Editing a nanobody against a DUF86 domain-containing protein

The surface this nanobody covers is mostly helical, with hydrophobic side chains lying among charged ones and a few loop residues alongside. It belongs to a DUF86 domain-containing protein from Paenibacillaceae.

Target sequence: MKKIDVNKTLEEIDGEVWDDPGKTTKLIRTCHELRKVPLKDLTADNLRLMIGQKLNLEHLVPLALGILAKDPFVETQFYRGDLLAYVLKNTNEEFWNQHHDLYLELDEVMSVVKQTFEELSPLLNHFNPYQIE

Starting nanobody: QVQLVESGGGLVQPGGSLRLSCAASGFIFSIEIMGWYRQAPGKQRELVARFVDNGGTYYADSVKGRFTISGDNAKNTVYLQMNSLKPEDTAVYYCNALEVLPGNGYVWERYWGQGTQVTVSS

Here is the predicted structure of the unmutated complex.
């Protein structure tokens, strides 16, 4: 993988400046605004939002993988693990085949996730709520 | 540039124990994730164990209950205690570290040691 200079914005990296979106949704306006934010200042929620729109995946997925390496179950706006879920839902085999080094990082993250579920699933499947007073 | 220095490999009989050490040195900004991979002849390198600062541990199924990873975050050092060693544990063991947002303007840096040979044989 090429190293990405996190002091730069997405506009600076890809050389595209988007036209003013005019009157539109907050989601679309936020995406336009986030293209002008240095990568190092993007939050996990910013990444989830942009990845959800399939924007700049080759630049934003690496940032998300760094966060997920520390905690695959990080919660942004919705639930524990939502950032990971958005990465998985918004990428495909073609993306990962073009980015083998990123896939190796994802594979390590997923190994941790698989271990967690393998240990918890039988306990969850047999859990019968206690009566507590 | 971070350098990883491994130690503790060697020859041991089945059922024996070894303790691997790996220390990170050089210009260090932040190392939060360290671990061990291994590669046996003719096989792919595999993740063995992983330690996250203030986080959890990971163990490959083949070593659970026998290997223990631990760390000294103040020294950027990780240890792998290997007990009940088996011939199939024979491999070169590679220390590994991930530095996220290393302060040089990049997203992350992954560092590898040169490897230490572990041989389990009668």
């Amino acid at each position: 993988m090429k190293k990405i200079d996190v002091n730069k914005t997405l506009e600076e990296i890809d050389g595209e400046v988007w036209d003013d979106p005019g009157k539109t949704t907050k989601l679309i306006r936020t995406c336009h605004e986030l293209r002008k934010v240095p990568l190092k200042d993007l939050t996990a929620d910013n990444l989830r939002l942009m990845i959800g729109q399939k924007l700049n995946l080759e630049h934003l997925v690496p940032l998300a993988l760094g966060i997920l390496a520390k905690d695959p179950f990080v919660e942004t706006q919705f639930y524990r693990g939502d950032l990971l879920a958005y990465v998985l839902k918004n990428t495909n085999e073609e993306f990962w085949n073009q980015h083998h080094d990123l896939y190796l990082e994802l594979d390590e993250v997923m190994s941790v996730v698989k271990q967690t579920f393998e240990e918890l699933s039988p306990l969850l499947n047999h859990f019968n709520p206690y009566q507590i007073e | 540039q971070v350098q990883l220095v491994e130690s503790g490999g060697g020859l041991v009989q089945p059922g024996g124990s070894l303790r691997l050490s790996c220390a990170a040195s050089g210009f260090i900004f932040s190392i939060e994730i360290m671990g061990w991979y291994r590669q046996a002849p003719g096989k792919q390198r595999e993740l063995v164990a992983r330690f996250v600062d203030n986080g959890g541990t990971y163990y490959a199924d083949s070593v659970k209950g026998r290997f223990t990873i631990s760390g000294d975050n103040a020294k950027n050092t990780v240890y792998l205690q290997m007990n009940s060693l088996k011939p199939e544990d024979t491999a070169v063991y590679y220390c590994n570290a991930l530095e996220v947002l290393p302060g040089n303007g990049y997203v992350w840096e992954r560092y590898w040691g040169q490897g230490t040979q572990v041989t389990v044989s009668s």

At the start, the binder's CDR3 loop lies across the target's N-terminus and the helix running from Pro62 to Lys70. CDR2 reaches a neighboring target helix bearing Glu105, Glu108 and Gln115. Numbering is sequential along each chain and follows no antibody scheme. All structures and binding effects here are computed, and only experiments could confirm them. Each design is made from, and compared with, the best one so far, called the parent.

Design 1. The binder takes Arg50Gln, Tyr58Asn and Arg110Phe. In CDR2, Arg50 forms a salt bridge with target Glu108 and a hydrogen bond to the backbone of target Ala69, while Tyr58 rests on target Ser111, Val112 and Gln115. In CDR3, Arg110 pairs with target Glu105 and Glu108. With these edits, the complex is predicted to form far less readily. No reliable pose emerges. Removing two positive charges from an acidic patch is a plausible cause, though the lost ring may matter too.

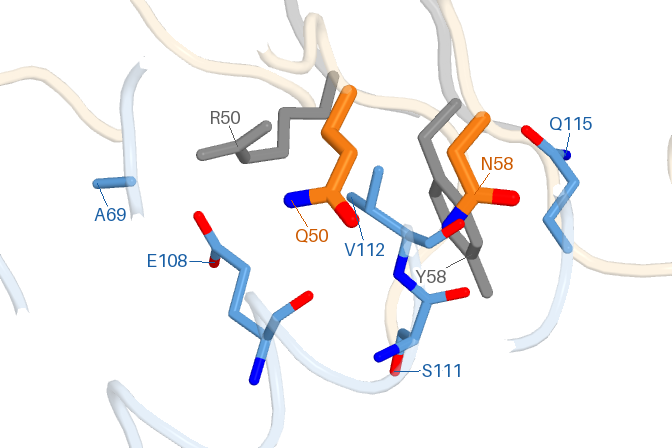
Arg50Gln and Tyr58Asn are laid onto the parent's pose, with old side chains in gray, new ones in orange, and target Ala69, Glu108, Ser111, Val112 and Gln115 in blue. Here and below, any dashes link polar atoms that lie close in one sampled model; the text goes by what most predictions agree on, which may be fewer bonds.

Design 2. Arg50Asn comes with two CDR3 edits, Trp108Leu and Glu109Asp. Arg50 holds its salt bridge, and Glu109 has no steady partner. Trp108 nestles against target Met1, Leu102 and Glu105 and hydrogen-bonds to the backbone of target Pro62. The modelled result is severely impaired binding, with no dependable placement of the binder. Asparagine lacks arginine's charge and reach, and leucine lacks tryptophan's broad ring and its NH donor, so either loss could be responsible.

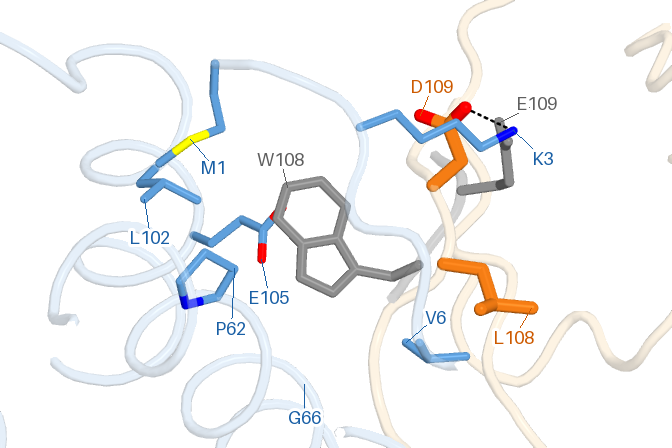
Trp108Leu and Glu109Asp are shown near target Met1, Pro62, Gly66, Leu102 and Glu105.

Design 3. Val100Ile adds one carbon to a CDR3 side chain that sits against target Gly66 and Lys70. Binding is expected to increase relative to the parent, and the edit is carried forward. Ile100 keeps the Lys70 contact, and the pose shifts. Binder Tyr106 leaves target Lys3, settles on target Leu63 and Ile67, and hydrogen-bonds to the backbone of target Leu42. Binder Ile33 and Leu101 lose their packing on target Lys70 and Val6, respectively. The gain may come from this reseating of CDR3 over a hydrophobic patch.

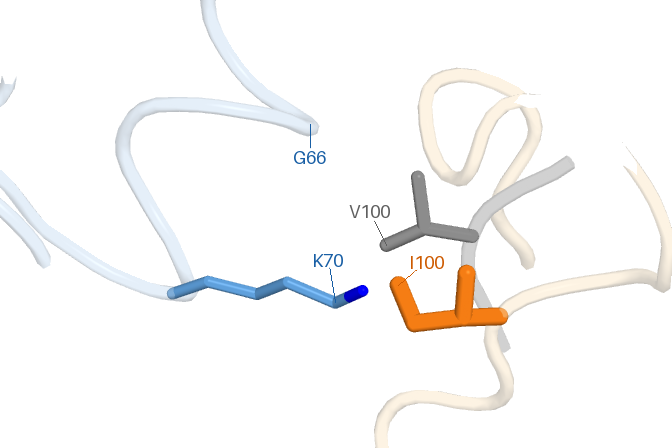
Val100Ile is shown beside target Gly66 and Lys70.

Design 4. Glu32Asn, Thr57Ile and Val107Met put one edit in each CDR. Glu32 only grazes target Lys70, Thr57 brushes target Gln115, and Val107 leans on target Val6. Against the parent, this design is predicted to lose heavily on binding. Asn32 still grazes Lys70, and the Ile57 backbone gains a hydrogen bond to Gln115. Met107 makes only faint contact with target Ile4 and Val6, and binder Trp108 comes away from target Leu102. Looser CDR3 packing in this particular combination may be the cost.

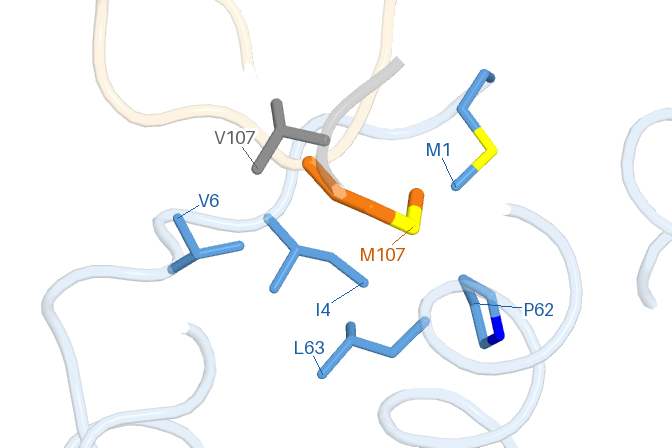
Val107Met is shown with target Met1, Ile4, Val6, Pro62 and Leu63.

Design 5. The edits are Arg50Tyr, Asn104Gln and Tyr106Phe. Arg50 pairs with target Glu108. The other two, in CDR3, hydrogen-bond to the target backbone: Asn104 at Lys40, and Tyr106 at Leu42 and Ala44. If the binder takes these edits, the modelled complex forms much less readily, and its geometry is uncertain. Tyrosine cannot replace a salt bridge, which seems a likely explanation, although the CDR3 hydrogen bonds may also suffer.

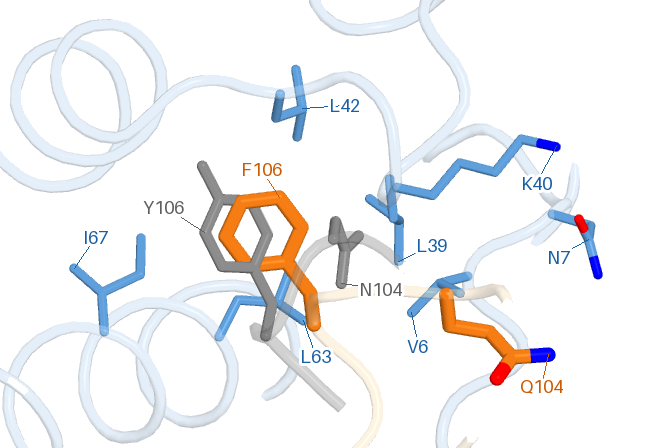
Tyr106Phe and Asn104Gln are shown among target Leu39, Lys40, Leu42, Leu63 and Ile67.

Design 6. This design combines Tyr58Val, Leu98Asn and Tyr106Met. Tyr58 covers target Ser111, Val112 and Gln115, Leu98 in CDR3 skims target Ala69 and Glu105, and Tyr106 lies against target Leu42, Leu63 and Ile67. The model returns greatly impaired binding and no trustworthy pose. Replacing two aromatic rings and making a leucine polar probably removes too much packing surface, but the three effects cannot be separated.

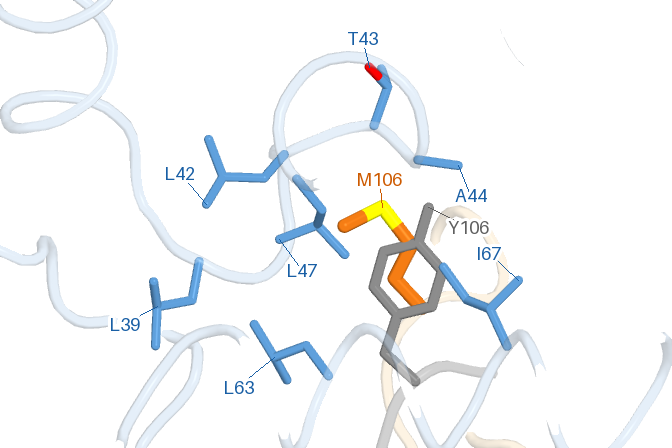
Tyr106Met is shown with target Leu39, Leu42, Ala44, Leu47, Leu63 and Ile67.

Design 7. Ile28Thr and Glu32Ala in CDR1 join Leu101Tyr in CDR3. Of the old residues, only Glu32 meets the target, lightly, at Lys70. Binding is expected to stay about level with the parent, which is retained. Thr28 and Tyr101 find no steady partners. Ala32 packs against target Lys70 and binder Asp53 gains a salt bridge to it, while binder Tyr106 loses its hydrogen bond to target Leu42. These changes may roughly cancel.

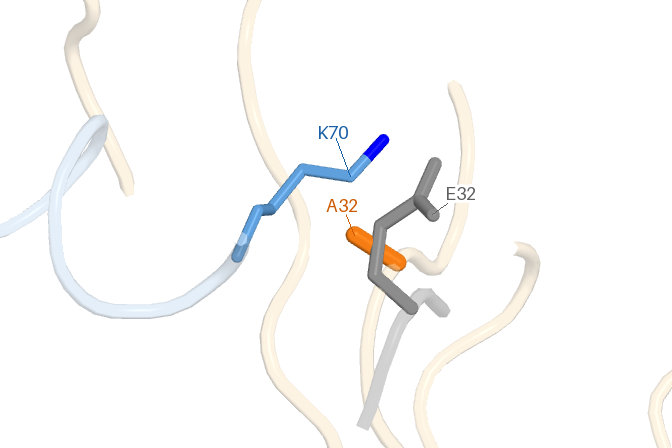
Glu32Ala is shown next to target Lys70.

Design 8. The binder receives Thr57Pro, Tyr59Gly and Arg110Gln. Thr57 and Tyr59 in CDR2 both lightly touch target Gln115, and Arg110 forms salt bridges with target Glu105 and Glu108. In the prediction, this design loses to the parent by a wide margin and has no well-defined pose. Neutral glutamine gives up the charge pairing, and proline and glycine could each unsettle the CDR2 backbone.

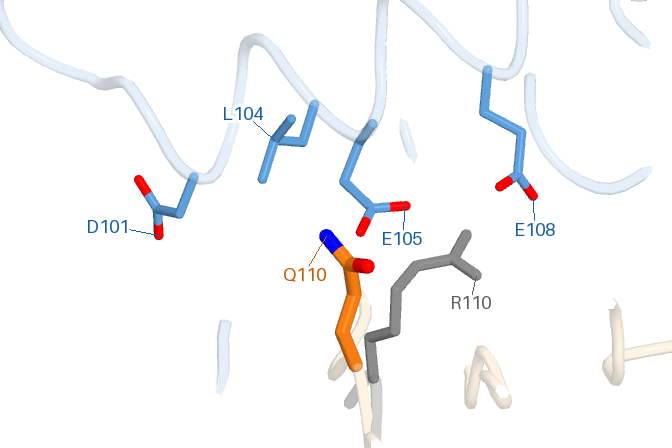
Arg110Gln is laid onto the parent's pose near target Asp101, Leu104, Glu105 and Glu108.

Design 9. Glu32Asn and Thr57Ile return, now with Pro102Glu in CDR3. Glu32 and Thr57 just reach target Lys70 and Gln115, respectively, and Pro102 has no stable contact. With these edits, the complex is predicted to form more readily, so all three pass into the new parent. Asn32 has no steady partner, Ile57 brushes Gln115, and Glu102 grazes target Val6. Binder Arg110 loses its packing on target Glu105 but keeps its salt bridges. These contacts do not explain the gain, though the contrast with design 4 must trace to position 102, position 107 or both.

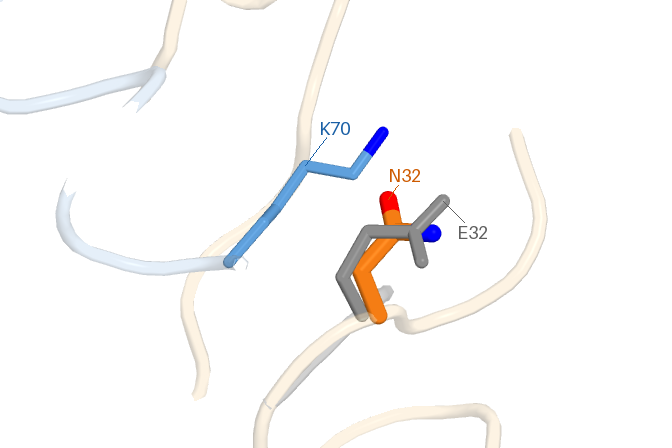
Glu32Asn is shown next to target Lys70.

Design 10. Ile33Tyr enlarges a CDR1 residue that rests on target Ala69. The computed outcome is strongly impaired binding. Tyr33 makes only glancing contact with target Ala69 and Lys70. Binder Arg50 loses its hydrogen bond to Ala69, and both it and binder Tyr58 come off target Val112. New contacts from binder Val52, Asp61 and Lys64, to target Val112, Lys114 and Glu118 respectively, do not compensate. The ring is probably too bulky here and disturbs its neighbors.

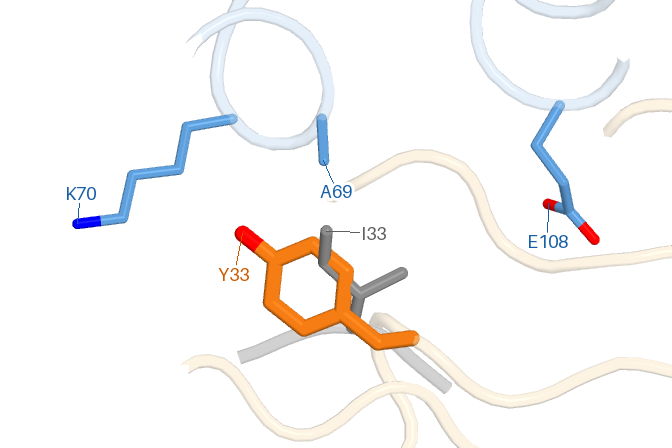
Ile33Tyr is shown with target Ala69, Lys70 and Glu108.

Design 11. The edits are Tyr58Val, Tyr59Phe and Gly103Leu. Tyr58 lies along target Ser111, Val112 and Gln115, the Tyr59 backbone hydrogen-bonds to that glutamine, and Gly103 in CDR3 skims target Lys70. Binding is expected to fall far below the parent's, and no convincing pose is found. Phenylalanine could keep a backbone hydrogen bond, so suspicion falls on the missing ring at 58 or the added bulk at 103.

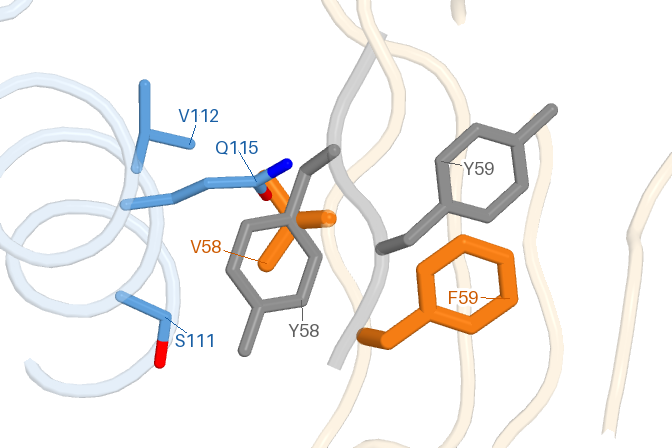
Tyr58Val and Tyr59Phe are shown against target Ser111, Val112 and Gln115.

Design 12. Trp108Arg is made alone. The tryptophan contacts target Met1, Gly66, Leu102 and Glu105 and donates a hydrogen bond to the backbone of target Pro62. Against the parent, the edit is predicted to lose badly on binding, leaving the pose unresolved. A positive charge near Glu105 might look attractive, but this site seems to need a large, flat ring that packs between the helices while making its hydrogen bond.

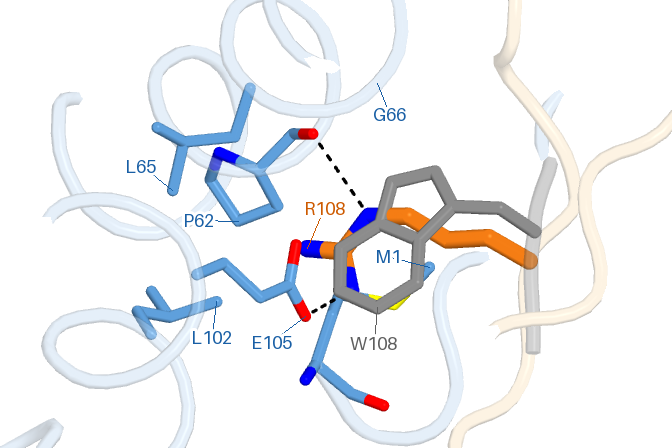
Trp108Arg is shown among target Met1, Pro62, Leu65, Gly66, Leu102 and Glu105.

Design 13. Tyr58Leu, Gly105Met and Trp108His come together. Tyr58 covers the target helix around Val112, Trp108 sits by target Met1 and Pro62, and Gly105 in CDR3 lightly touches target Leu63, Gly66 and Ile67. If the binder undergoes these edits, the complex is expected to form far less readily. There is no reliable pose to inspect. Histidine may be too small to stand in for tryptophan, leucine offers less surface than tyrosine, and methionine could crowd the helix.

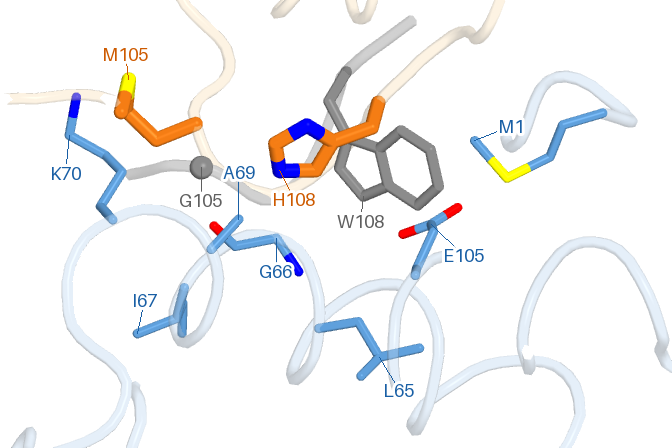
Trp108His and Gly105Met are shown near target Met1, Leu65, Gly66, Ile67 and Glu105.

Design 14. The binder takes Ile33Leu, Tyr58Ile and Glu102Tyr. Ile33 meets target Ala69, Tyr58 spans target Ser111, Val112 and Gln115, and Glu102 brushes target Val6. Modelling gives sharply impaired binding and cannot place the binder with confidence. Another aliphatic replacement for Tyr58 fares poorly, suggesting that hydrophobicity alone is not enough there, although either companion edit could contribute.

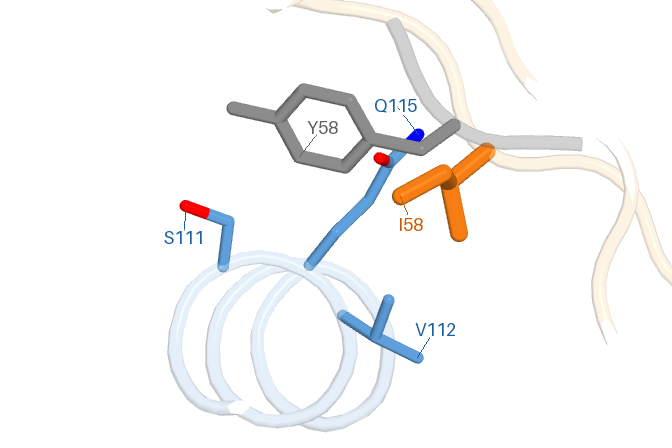
Tyr58Ile is shown against target Ser111, Val112 and Gln115.

Design 15. Val52Ala in CDR2 accompanies Tyr106Ile and Val107Met. Val52 grazes target Lys70, and Val107 rests on target Val6. Tyr106 lies among target Leu39, Leu42, Leu47, Leu63 and Ile67, with hydrogen bonds to the target backbone. Binding is expected to rise relative to the parent, and all three edits are kept. Ala52 has no steady contact, Ile106 packs against Leu63 and Ile67, and Met107 holds Val6, unlike in design 4. The backbones of binder Ile57 and Gly103 gain hydrogen bonds to target Gln115 and Lys70, and binder Arg110 regains its packing on target Glu105. Binder Tyr58 leaves target Val112, and binder Asn104 loses its bond to target Lys40. A compact hydrophobic residue at 106 may let the loop settle better, but no single edit can claim the gain.

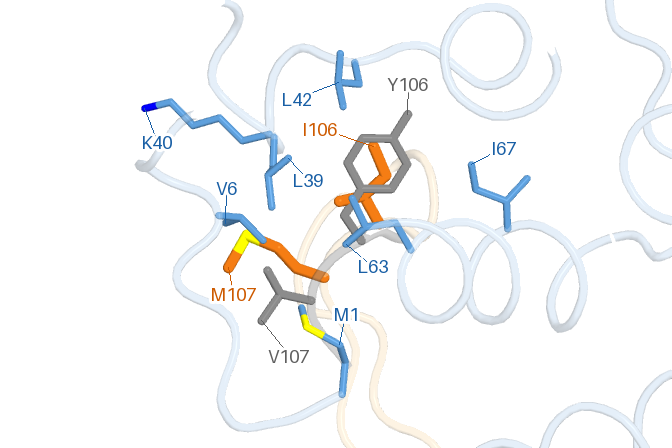
Tyr106Ile and Val107Met are shown with target Val6, Leu39, Leu42, Leu63 and Ile67.

Design 16. Arg50Ile is the only edit. The arginine pairs with target Glu108, lies against target Val112 and hydrogen-bonds to the backbone of target Ala69. Against the parent, the prediction is a large loss of binding, with no credible pose. This isolates position 50. A short nonpolar side chain can supply neither the salt bridge nor the hydrogen bond, which probably anchor the binder to both helices.

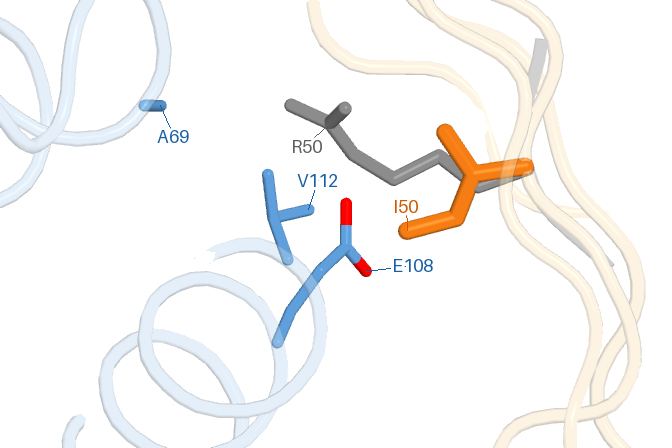
Arg50Ile is laid onto the parent's pose beside target Ala69, Glu108 and Val112.

Design 17. The edits are Arg50Gly, Asn104Arg and Arg110His. Both old arginines pair with target Glu108, Arg110 also engages target Glu105, and Asn104 skims target Ile67 and Lys70. With these changes, the complex is predicted to form much less readily, and its arrangement is unclear. Glycine has no side chain and histidine is mostly neutral, so the glutamates likely lose their partners. A new arginine elsewhere in CDR3 apparently cannot make up for that.

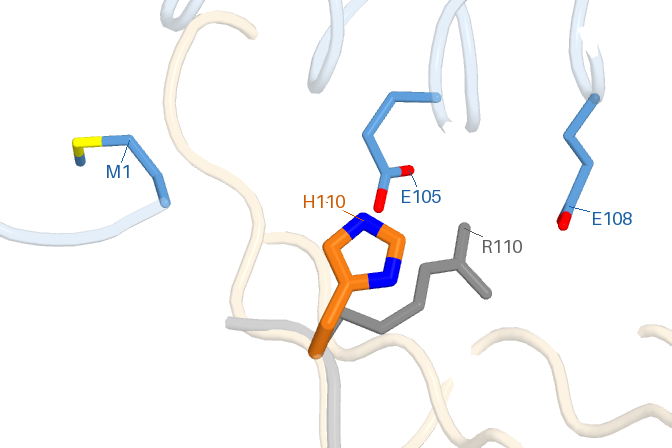
Arg110His is laid onto the parent's pose near target Met1, Glu105 and Glu108.

The best overall is design 15, which has a confidently modelled interface and is predicted to bind far better than the starting nanobody. It carries Val100Ile from design 3, Glu32Asn, Thr57Ile and Pro102Glu from design 9, and its own Val52Ala, Tyr106Ile and Val107Met.

Final sequence: QVQLVESGGGLVQPGGSLRLSCAASGFIFSINIMGWYRQAPGKQRELVARFADNGGIYYADSVKGRFTISGDNAKNTVYLQMNSLKPEDTAVYYCNALEILEGNGIMWERYWGQGTQVTVSS

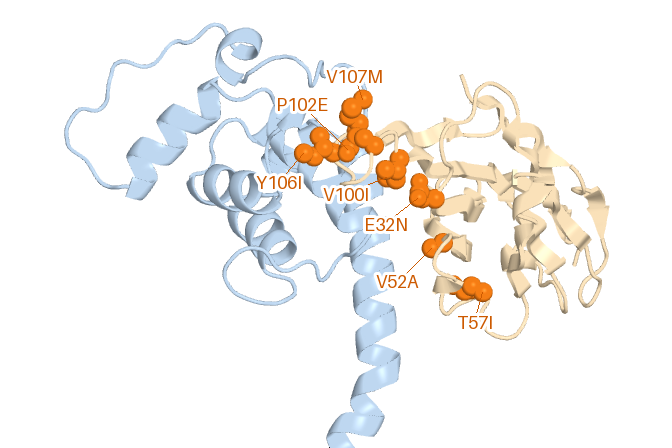
The whole final complex shows the target in pale blue, the binder in pale orange, and side chains that differ from the start as orange spheres.

For this target, the predictions favor long, positively charged side chains facing its Glu105 and Glu108, and a large aromatic ring beside its Met1, Pro62 and Gly66. Binder Arg50 and Trp108 have the clearest support, because replacing either alone causes a large predicted loss. Binder Arg110 and the Tyr58 ring, which lies on target Ser111 and Gln115, also look worth keeping, although they are only ever edited alongside other residues.

Around these anchors, the predictions favor well-fitted hydrophobic side chains in CDR3: isoleucine at 100 against target Lys70 and, as part of a combined change, isoleucine at 106 on target Leu63 and Ile67 and methionine at 107 on target Val6. Context matters, since that methionine appears in both a large predicted loss and a gain. The changes to avoid are neutralizing the binder's arginines at 50 and 110, giving up its rings at 58 and 108, and putting a bulky ring at 33, where isoleucine fits against target Ala69.